# Reading a minibinder interface on an inorganic pyrophosphatase

The surface covered by this binder, on the inorganic pyrophosphatase of Sulfolobus acidocaldarius, consisted mainly of two acidic loops and the helix near the target's C terminus. The binder was a 76-residue minibinder with two helices joined by a loop.

Target sequence: MKLSPGKNAPDVVNVLVEIPQGSNIKYEYDDEEGVIKVDRVLYTSMNYPFNYGFIPGTLEEDGDPLDVLVITNYQLYPGSVIEVRPIGILYMKDEEGEDAKIVAVPKDKTDPSFSNIKDINDLPQATKNKIVHFFEHYKELEPGKYVKISGWGSATEAKNRIQLAIKRVSGGQ

Starting binder: GLTIYEKIYIALINLYRRVKAEYKRRLREKLRKVGPAGPNEDARIKVMKVLMKEYRAKTKVLQALMERAKELLAAQ

A model of the two together, with the target as the first chain:
Amino acid sequence: MKLSPGKNAPDVVNVLVEIPQGSNIKYEYDDEEGVIKVDRVLYTSMNYPFNYGFIPGTLEEDGDPLDVLVITNYQLYPGSVIEVRPIGILYMKDEEGEDAKIVAVPKDKTDPSFSNIKDINDLPQATKNKIVHFFEHYKELEPGKYVKISGWGSATEAKNRIQLAIKRVSGGQ
Amino acid sequence: GLTIYEKIYIALINLYRRVKAEYKRRLREKLRKVGPAGPNEDARIKVMKVLMKEYRAKTKVLQALMERAKELLAAQ
Repeated sequence: MKLSPGKNAPDVVNVLVEIPQGSNIKYEYDDEEGVIKVDRVLYTSMNYPFNYGFIPGTLEEDGDPLDVLVITNYQLYPGSVIEVRPIGILYMKDEEGEDAKIVAVPKDKTDPSFSNIKDINDLPQATKNKIVHFFEHYKELEPGKYVKISGWGSATEAKNRIQLAIKRVSGGQ
Repeated sequence: GLTIYEKIYIALINLYRRVKAEYKRRLREKLRKVGPAGPNEDARIKVMKVLMKEYRAKTKVLQALMERAKELLAAQ
């Protein structure tokens, strides 16, 4: 069954979770076989600071769906789908070019604990620093791989990127 | 040894992976030829849609064949 980005995209979107918060294992959805597979164990001693996945029915210019970091204080199972509200976007460049990660929180009905977080600047600075530090370093022990963070963008910028990624796919919202 | 249906399934998934790799290669190449993001956004979207349509057509056939092969394996 083909999942959509959600009927209320870009304000509320579906995220298919690949990697639970705290994992040192990089799980990836394998669309050829329709399962979550272990891609690799991270080479560093770092763990994903928050749950990580993608918005089904989106397309970025590298041919993959748009990625999302889902801010919670608990682990989500690989393969689960959670509805989220985008709160920001992290821009970066890696060895394959320009990239971006949406940052989001669960929608209020799913978890009201995050209802006061509307934009990236509602997150504590320490949390934002941890996210930046993770993405800048998690691949640095892998030959030829690097990440340079370009900066943060607002919830509005995140929603605009989601709309663009949907527009690239037939049958968007 | 693998059975005939196992060999067919493996060949189909390898073909699917090659089709996906070629799609991504062509996408990067065509977007480079169109020009940078910003001034060329509409043209870039058009290229992406054309290539995605071609990719979906090929992979839809492959996915159907892979499912049929799995059914035949289960019937053994």

All structures and binding outcomes here came from computation, and none was measured.

In the starting model, binder helix 1 ran along the target's D30–E33 loop and reached the second acidic loop, L59–D64. Binder helix 2 lay against that second loop and the target helix carrying L164, K167 and R168. Each mutant was built on and compared with the best design so far, which I call the reference. Mutations always refer to the binder.

## Around the target's acidic loops and C-terminal helix

One would expect the E41A mutant to bind about as tightly as the reference. Binder E41, on helix 2, had formed a salt bridge with target R168 while also sitting near the like charge of target E61. Alanine made no lasting contact with the target. An attraction and a repulsion were removed together and may have roughly cancelled, and the starting design stayed as the reference.

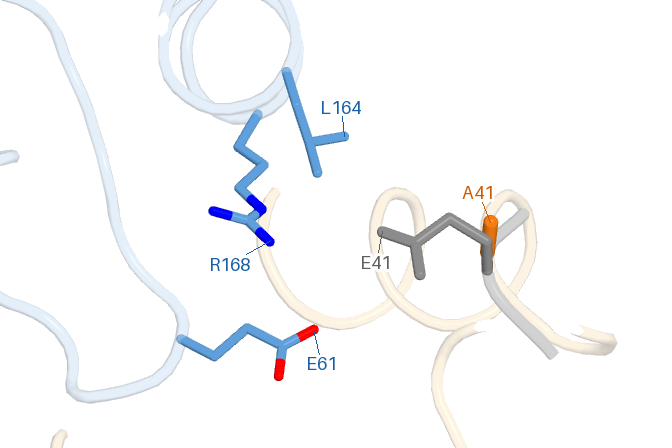
E41A beside target E61, L164 and R168, with the old side chain in gray, the new one in orange and target residues in blue. Throughout, dashed lines are the polar contacts of just the one model drawn; the discussion ignores those that don't recur across predictions.

When M48A was introduced, binding was predicted to weaken. Binder M48 had reached from helix 2 to target L59, E61 and R168, where a flexible, nonpolar side chain could lie against both a leucine and the carbon stems of charged residues. The alanine mutant could not be placed reliably on the target, so lost packing was only a tentative explanation. The mutation was dropped.

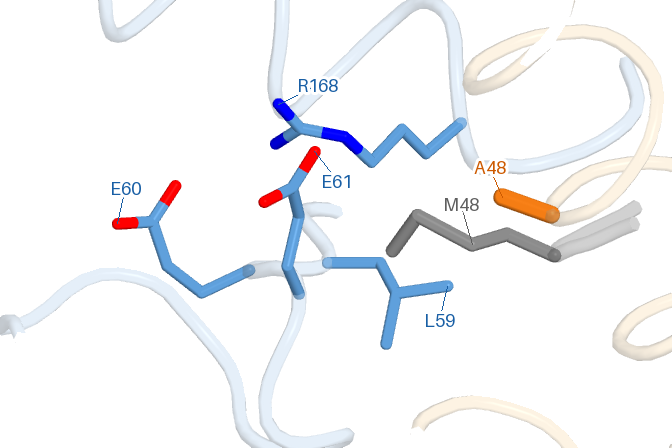
M48A with target L59, E60, E61 and R168.

With I13K+R28K+R56Q in place, the reference remained the better predicted binder. On binder helix 1, I13 had rested against target E32 and E33, and R28 had no regular partner. R56, on binder helix 2, had only grazed target V169. The mutant's pose was uncertain, and with three simultaneous changes the loss could not be assigned to any one of them.

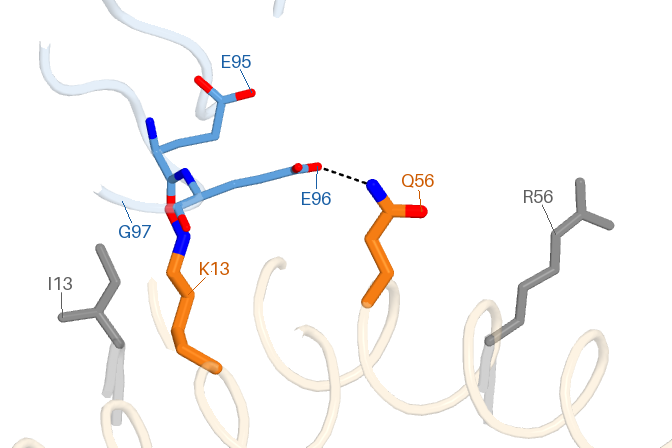
I13K and R56Q with target E95, E96 and G97, the old binder superimposed on the new pose.

Introducing M48D left predicted affinity about the same. It replaced the methionine that lay against target L59, E61 and R168 with a short, charged side chain, and no trustworthy pose emerged. The contacts did not explain why aspartate fared better than alanine, and the result argued against a simple rule that shortening this side chain must hurt. The reference kept M48.

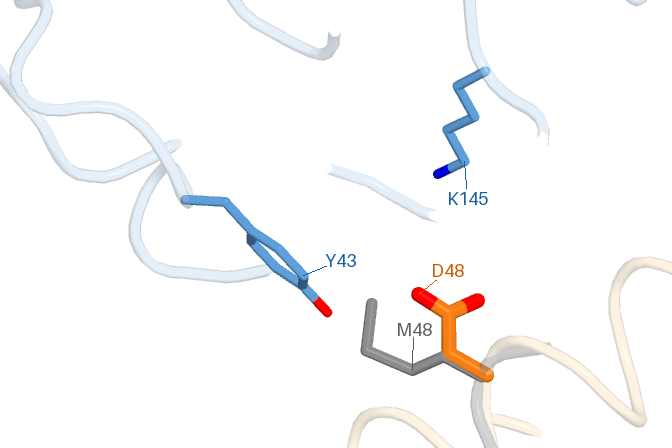
M48D with target Y43 and K145, the old binder overlaid on the new pose.

All told, the R56I mutant bound no differently in the prediction. Binder R56 had made only a glancing contact with target V169, so there was probably little to lose. The mutant's placement was too doubtful to show what isoleucine did instead, and arginine stayed.

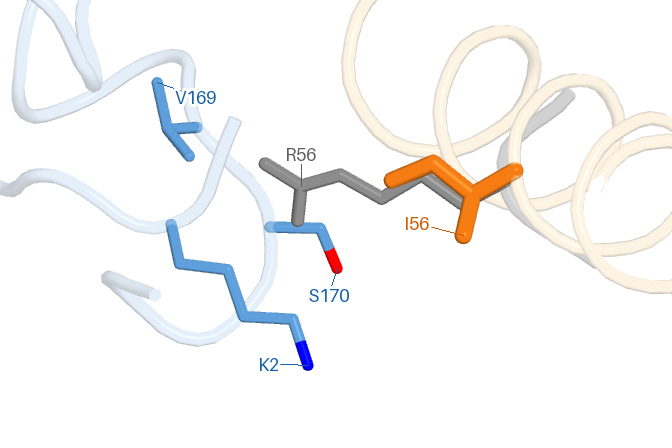
R56I with target K2, V169 and S170.

One would expect the I45L mutant to bind more weakly than the reference. Binder I45, on helix 2, had sat against L164 and K167 of the target helix. Leucine has the same size and similar hydrophobicity but branches one carbon farther from the backbone, so shape may have mattered here. There was no dependable pose to check that against, and I45 was retained.

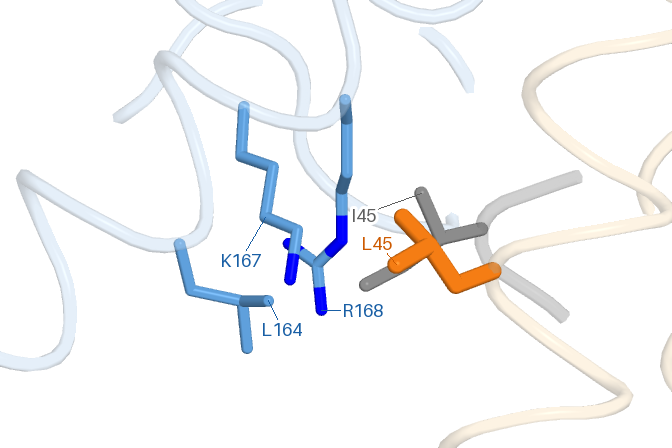
I45L beside target L164, K167 and R168.

## Target E33 and the L59–V169 patch

When I13K+R18K+M52Y was introduced, predicted binding improved by a large margin. Binder I13 had offered only nonpolar contact to target E32 and E33, whereas K13 lay along E33 and formed a salt bridge with it. Binder position 18, also on helix 1, had no persistent contact as either arginine or lysine. On helix 2, M52 had touched target L59, and the larger Y52 spanned both L59 and V169.

Nearby, binder Y16 gained packing and a hydrogen bond with target D31, and binder R17 traded its salt bridge to target D30 for one to E32. A positive charge at the acidic loop and an aromatic ring across two hydrophobic residues both made chemical sense, but neither was tested alone. I13K had also appeared in the weaker triple mutant, so the credit belonged to the combination. All three mutations entered the new reference.

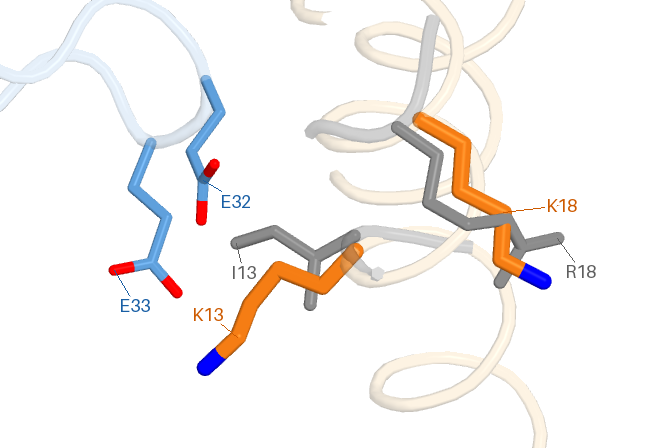
I13K and R18K with target E32 and E33.

## Backbone contacts at the target's tail and loops

With K49Q in place, the reference was slightly outperformed in the prediction. Binder K49, on helix 2, had leaned on target R168. Glutamine preserved that contact, touched G171 in the target's tail and hydrogen-bonded to the backbone of target K167. A neutral amide plausibly suited this basic stretch better than another positive charge, and K49Q was carried forward.

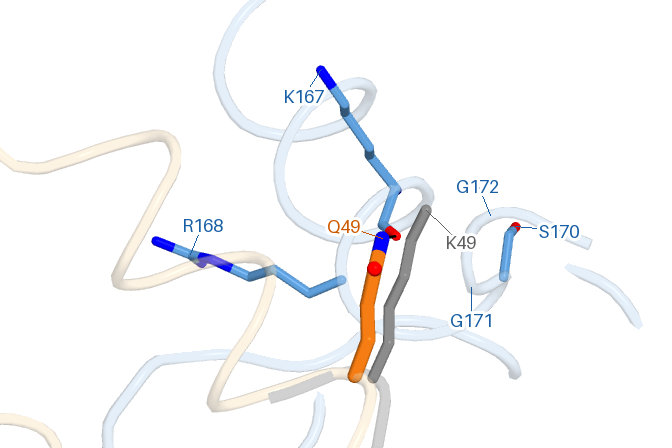
K49Q with target K167, R168, S170, G171 and G172.

Introducing Q63K left computed affinity essentially unchanged. Binder Q63, farther along helix 2, had hydrogen-bonded to the backbone of target D31, and lysine did the same, which probably accounted for the tie. Elsewhere, binder Q49 exchanged its contact with target G171 for packing and a backbone hydrogen bond at S170, and binder K13 lost its packing against target E33. The reference kept Q63.

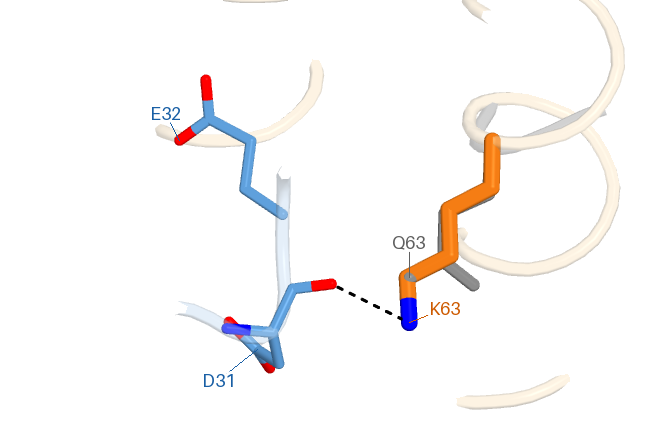
Q63K beside target D31 and E32.

Overall, the Y23F mutant was predicted to bind slightly more strongly. Binder Y23, on helix 1, had rested on target G63, while phenylalanine reached both G63 and L59. Removing the hydroxyl may have let the ring settle more comfortably beside the leucine. Binder K24 also gained contact with target G63, although binder I45 lost a contact with target R168. Y23F joined the reference.

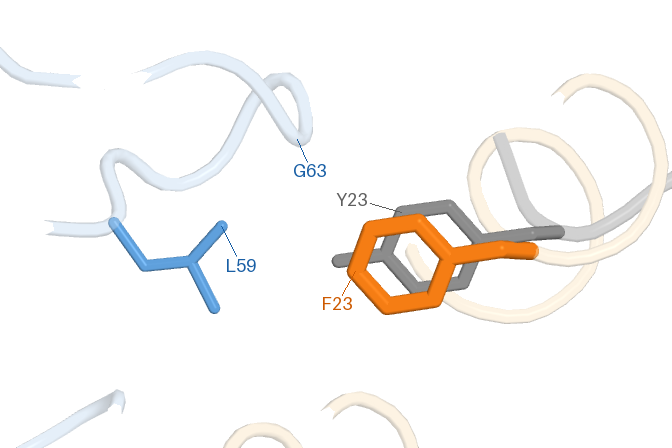
Y23F beside target L59 and G63.

## Binder helix 2 and the connecting loop

One would expect R56I, made this time on the updated reference, to leave binding about as tight as before. Neither arginine nor isoleucine held a consistent contact with the target. Binder I45 regained target R168 and binder Q49 added a hydrogen bond to the backbone of target G172, without an evident benefit. The mutation was again left out.

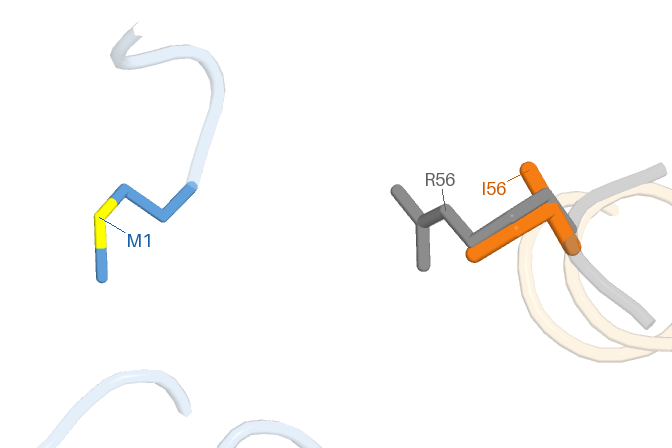
R56I with target M1.

When M48W was introduced, predicted binding became far weaker. Tryptophan kept the methionine's contacts with target L59, E61 and R168, and added packing and a backbone hydrogen bond at target E60. Viewed alone, that residue looked better connected.

The cost seemed to fall on binder helix 1, where F23 lost target L59, K24 lost its packing on target G63, and L31 lost target E61. Binder K13 also came near the like charge of target K37, while binder Y9 gained packing on target E33. My reading was that the bulky, rigid indole disturbed the way both helices shared the L59–D64 loop. M48 stayed.

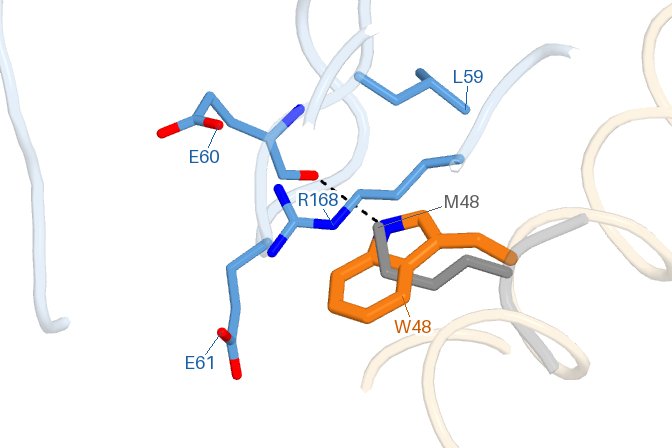
M48W with target L59, E60, E61 and R168.

With V50E in place, the reference was matched as a predicted binder. Position 50 on binder helix 2 had no stable target partner before or after. Binder R28 gained a salt bridge to target E96 as binder K13 lost its own to E33. Binder Y9 and Y52 picked up packing on target E33 and G172, respectively, and binder Q49 let go of target G171. These indirect shifts may have balanced out, and V50 was retained.

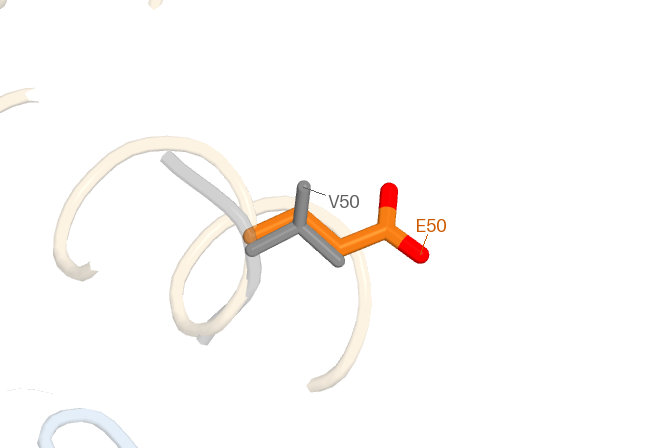
V50E, with no target residue near enough to be drawn.

Introducing P39E made no appreciable difference to modelled affinity. This position lay in the loop between the binder's helices, where neither proline nor glutamate engaged the target steadily. Binder K46 gained a hydrogen bond to the backbone of target Q173, and binder Q49 touched target G172. Chain ends are often mobile, which could be why these contacts counted for little. The mutation was not kept.

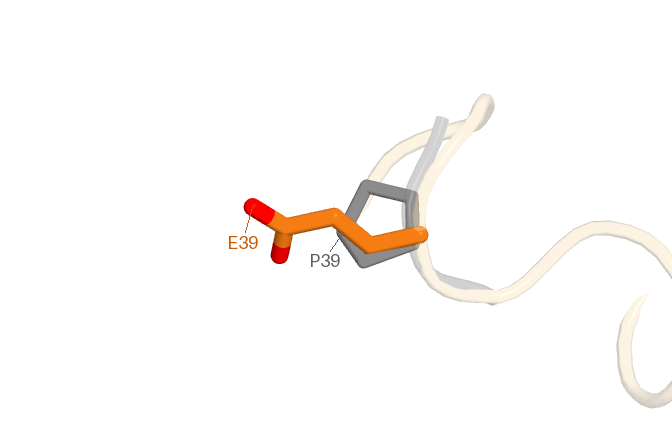
P39E, with no target residue within drawing range.

## The interface as a whole

The best design carried I13K+R18K+Y23F+K49Q+M52Y. It was predicted to bind far better than the start, and its interface was modelled with confidence.

Final binder: GLTIYEKIYIALKNLYRKVKAEFKRRLREKLRKVGPAGPNEDARIKVMQVLYKEYRAKTKVLQALMERAKELLAAQ

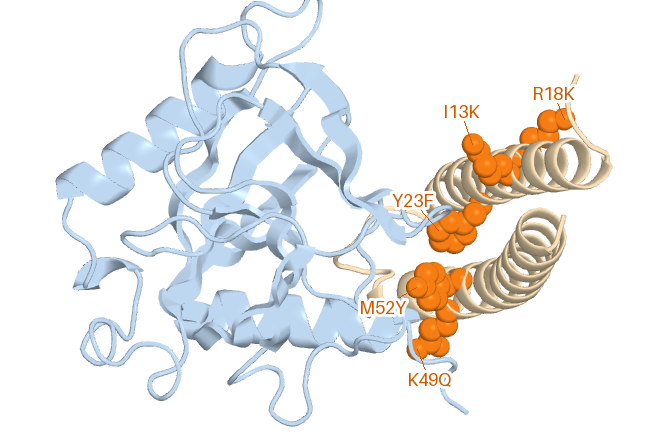
The final complex, with the target in pale blue, the binder in pale orange and side chains that differ from the start as orange spheres.

At the target's D31–E33 loop, the predictions favored positive charges and hydrogen-bond donors. Binder K13, R17 and K20 supplied salt bridges, while Y9, Y16, Y55 and Q63 supplied hydrogen bonds. At the target's L59–D64 loop, they favored hydrophobic and aromatic packing from binder F23, L27, L31, M48 and Y52, flanked by salt bridges from K24 and R44. Along the target's C-terminal helix and tail, the preferred design offered a beta-branched isoleucine at binder position 45, a neutral amide at 49 and a ring at 52 that reached target V169. Many of these positions were never mutated, so their roles rested on modelled contacts alone.

The predictions disfavored leucine at binder position 45, and alanine or especially tryptophan at 48, although the tie with aspartate left the needs of that position partly unresolved. The single mutations at binder positions 39, 41, 50, 56 and 63 offered no predicted gain. Overall, the models favored side chains that suited the local charge and shape while letting both binder helices stay seated on the target.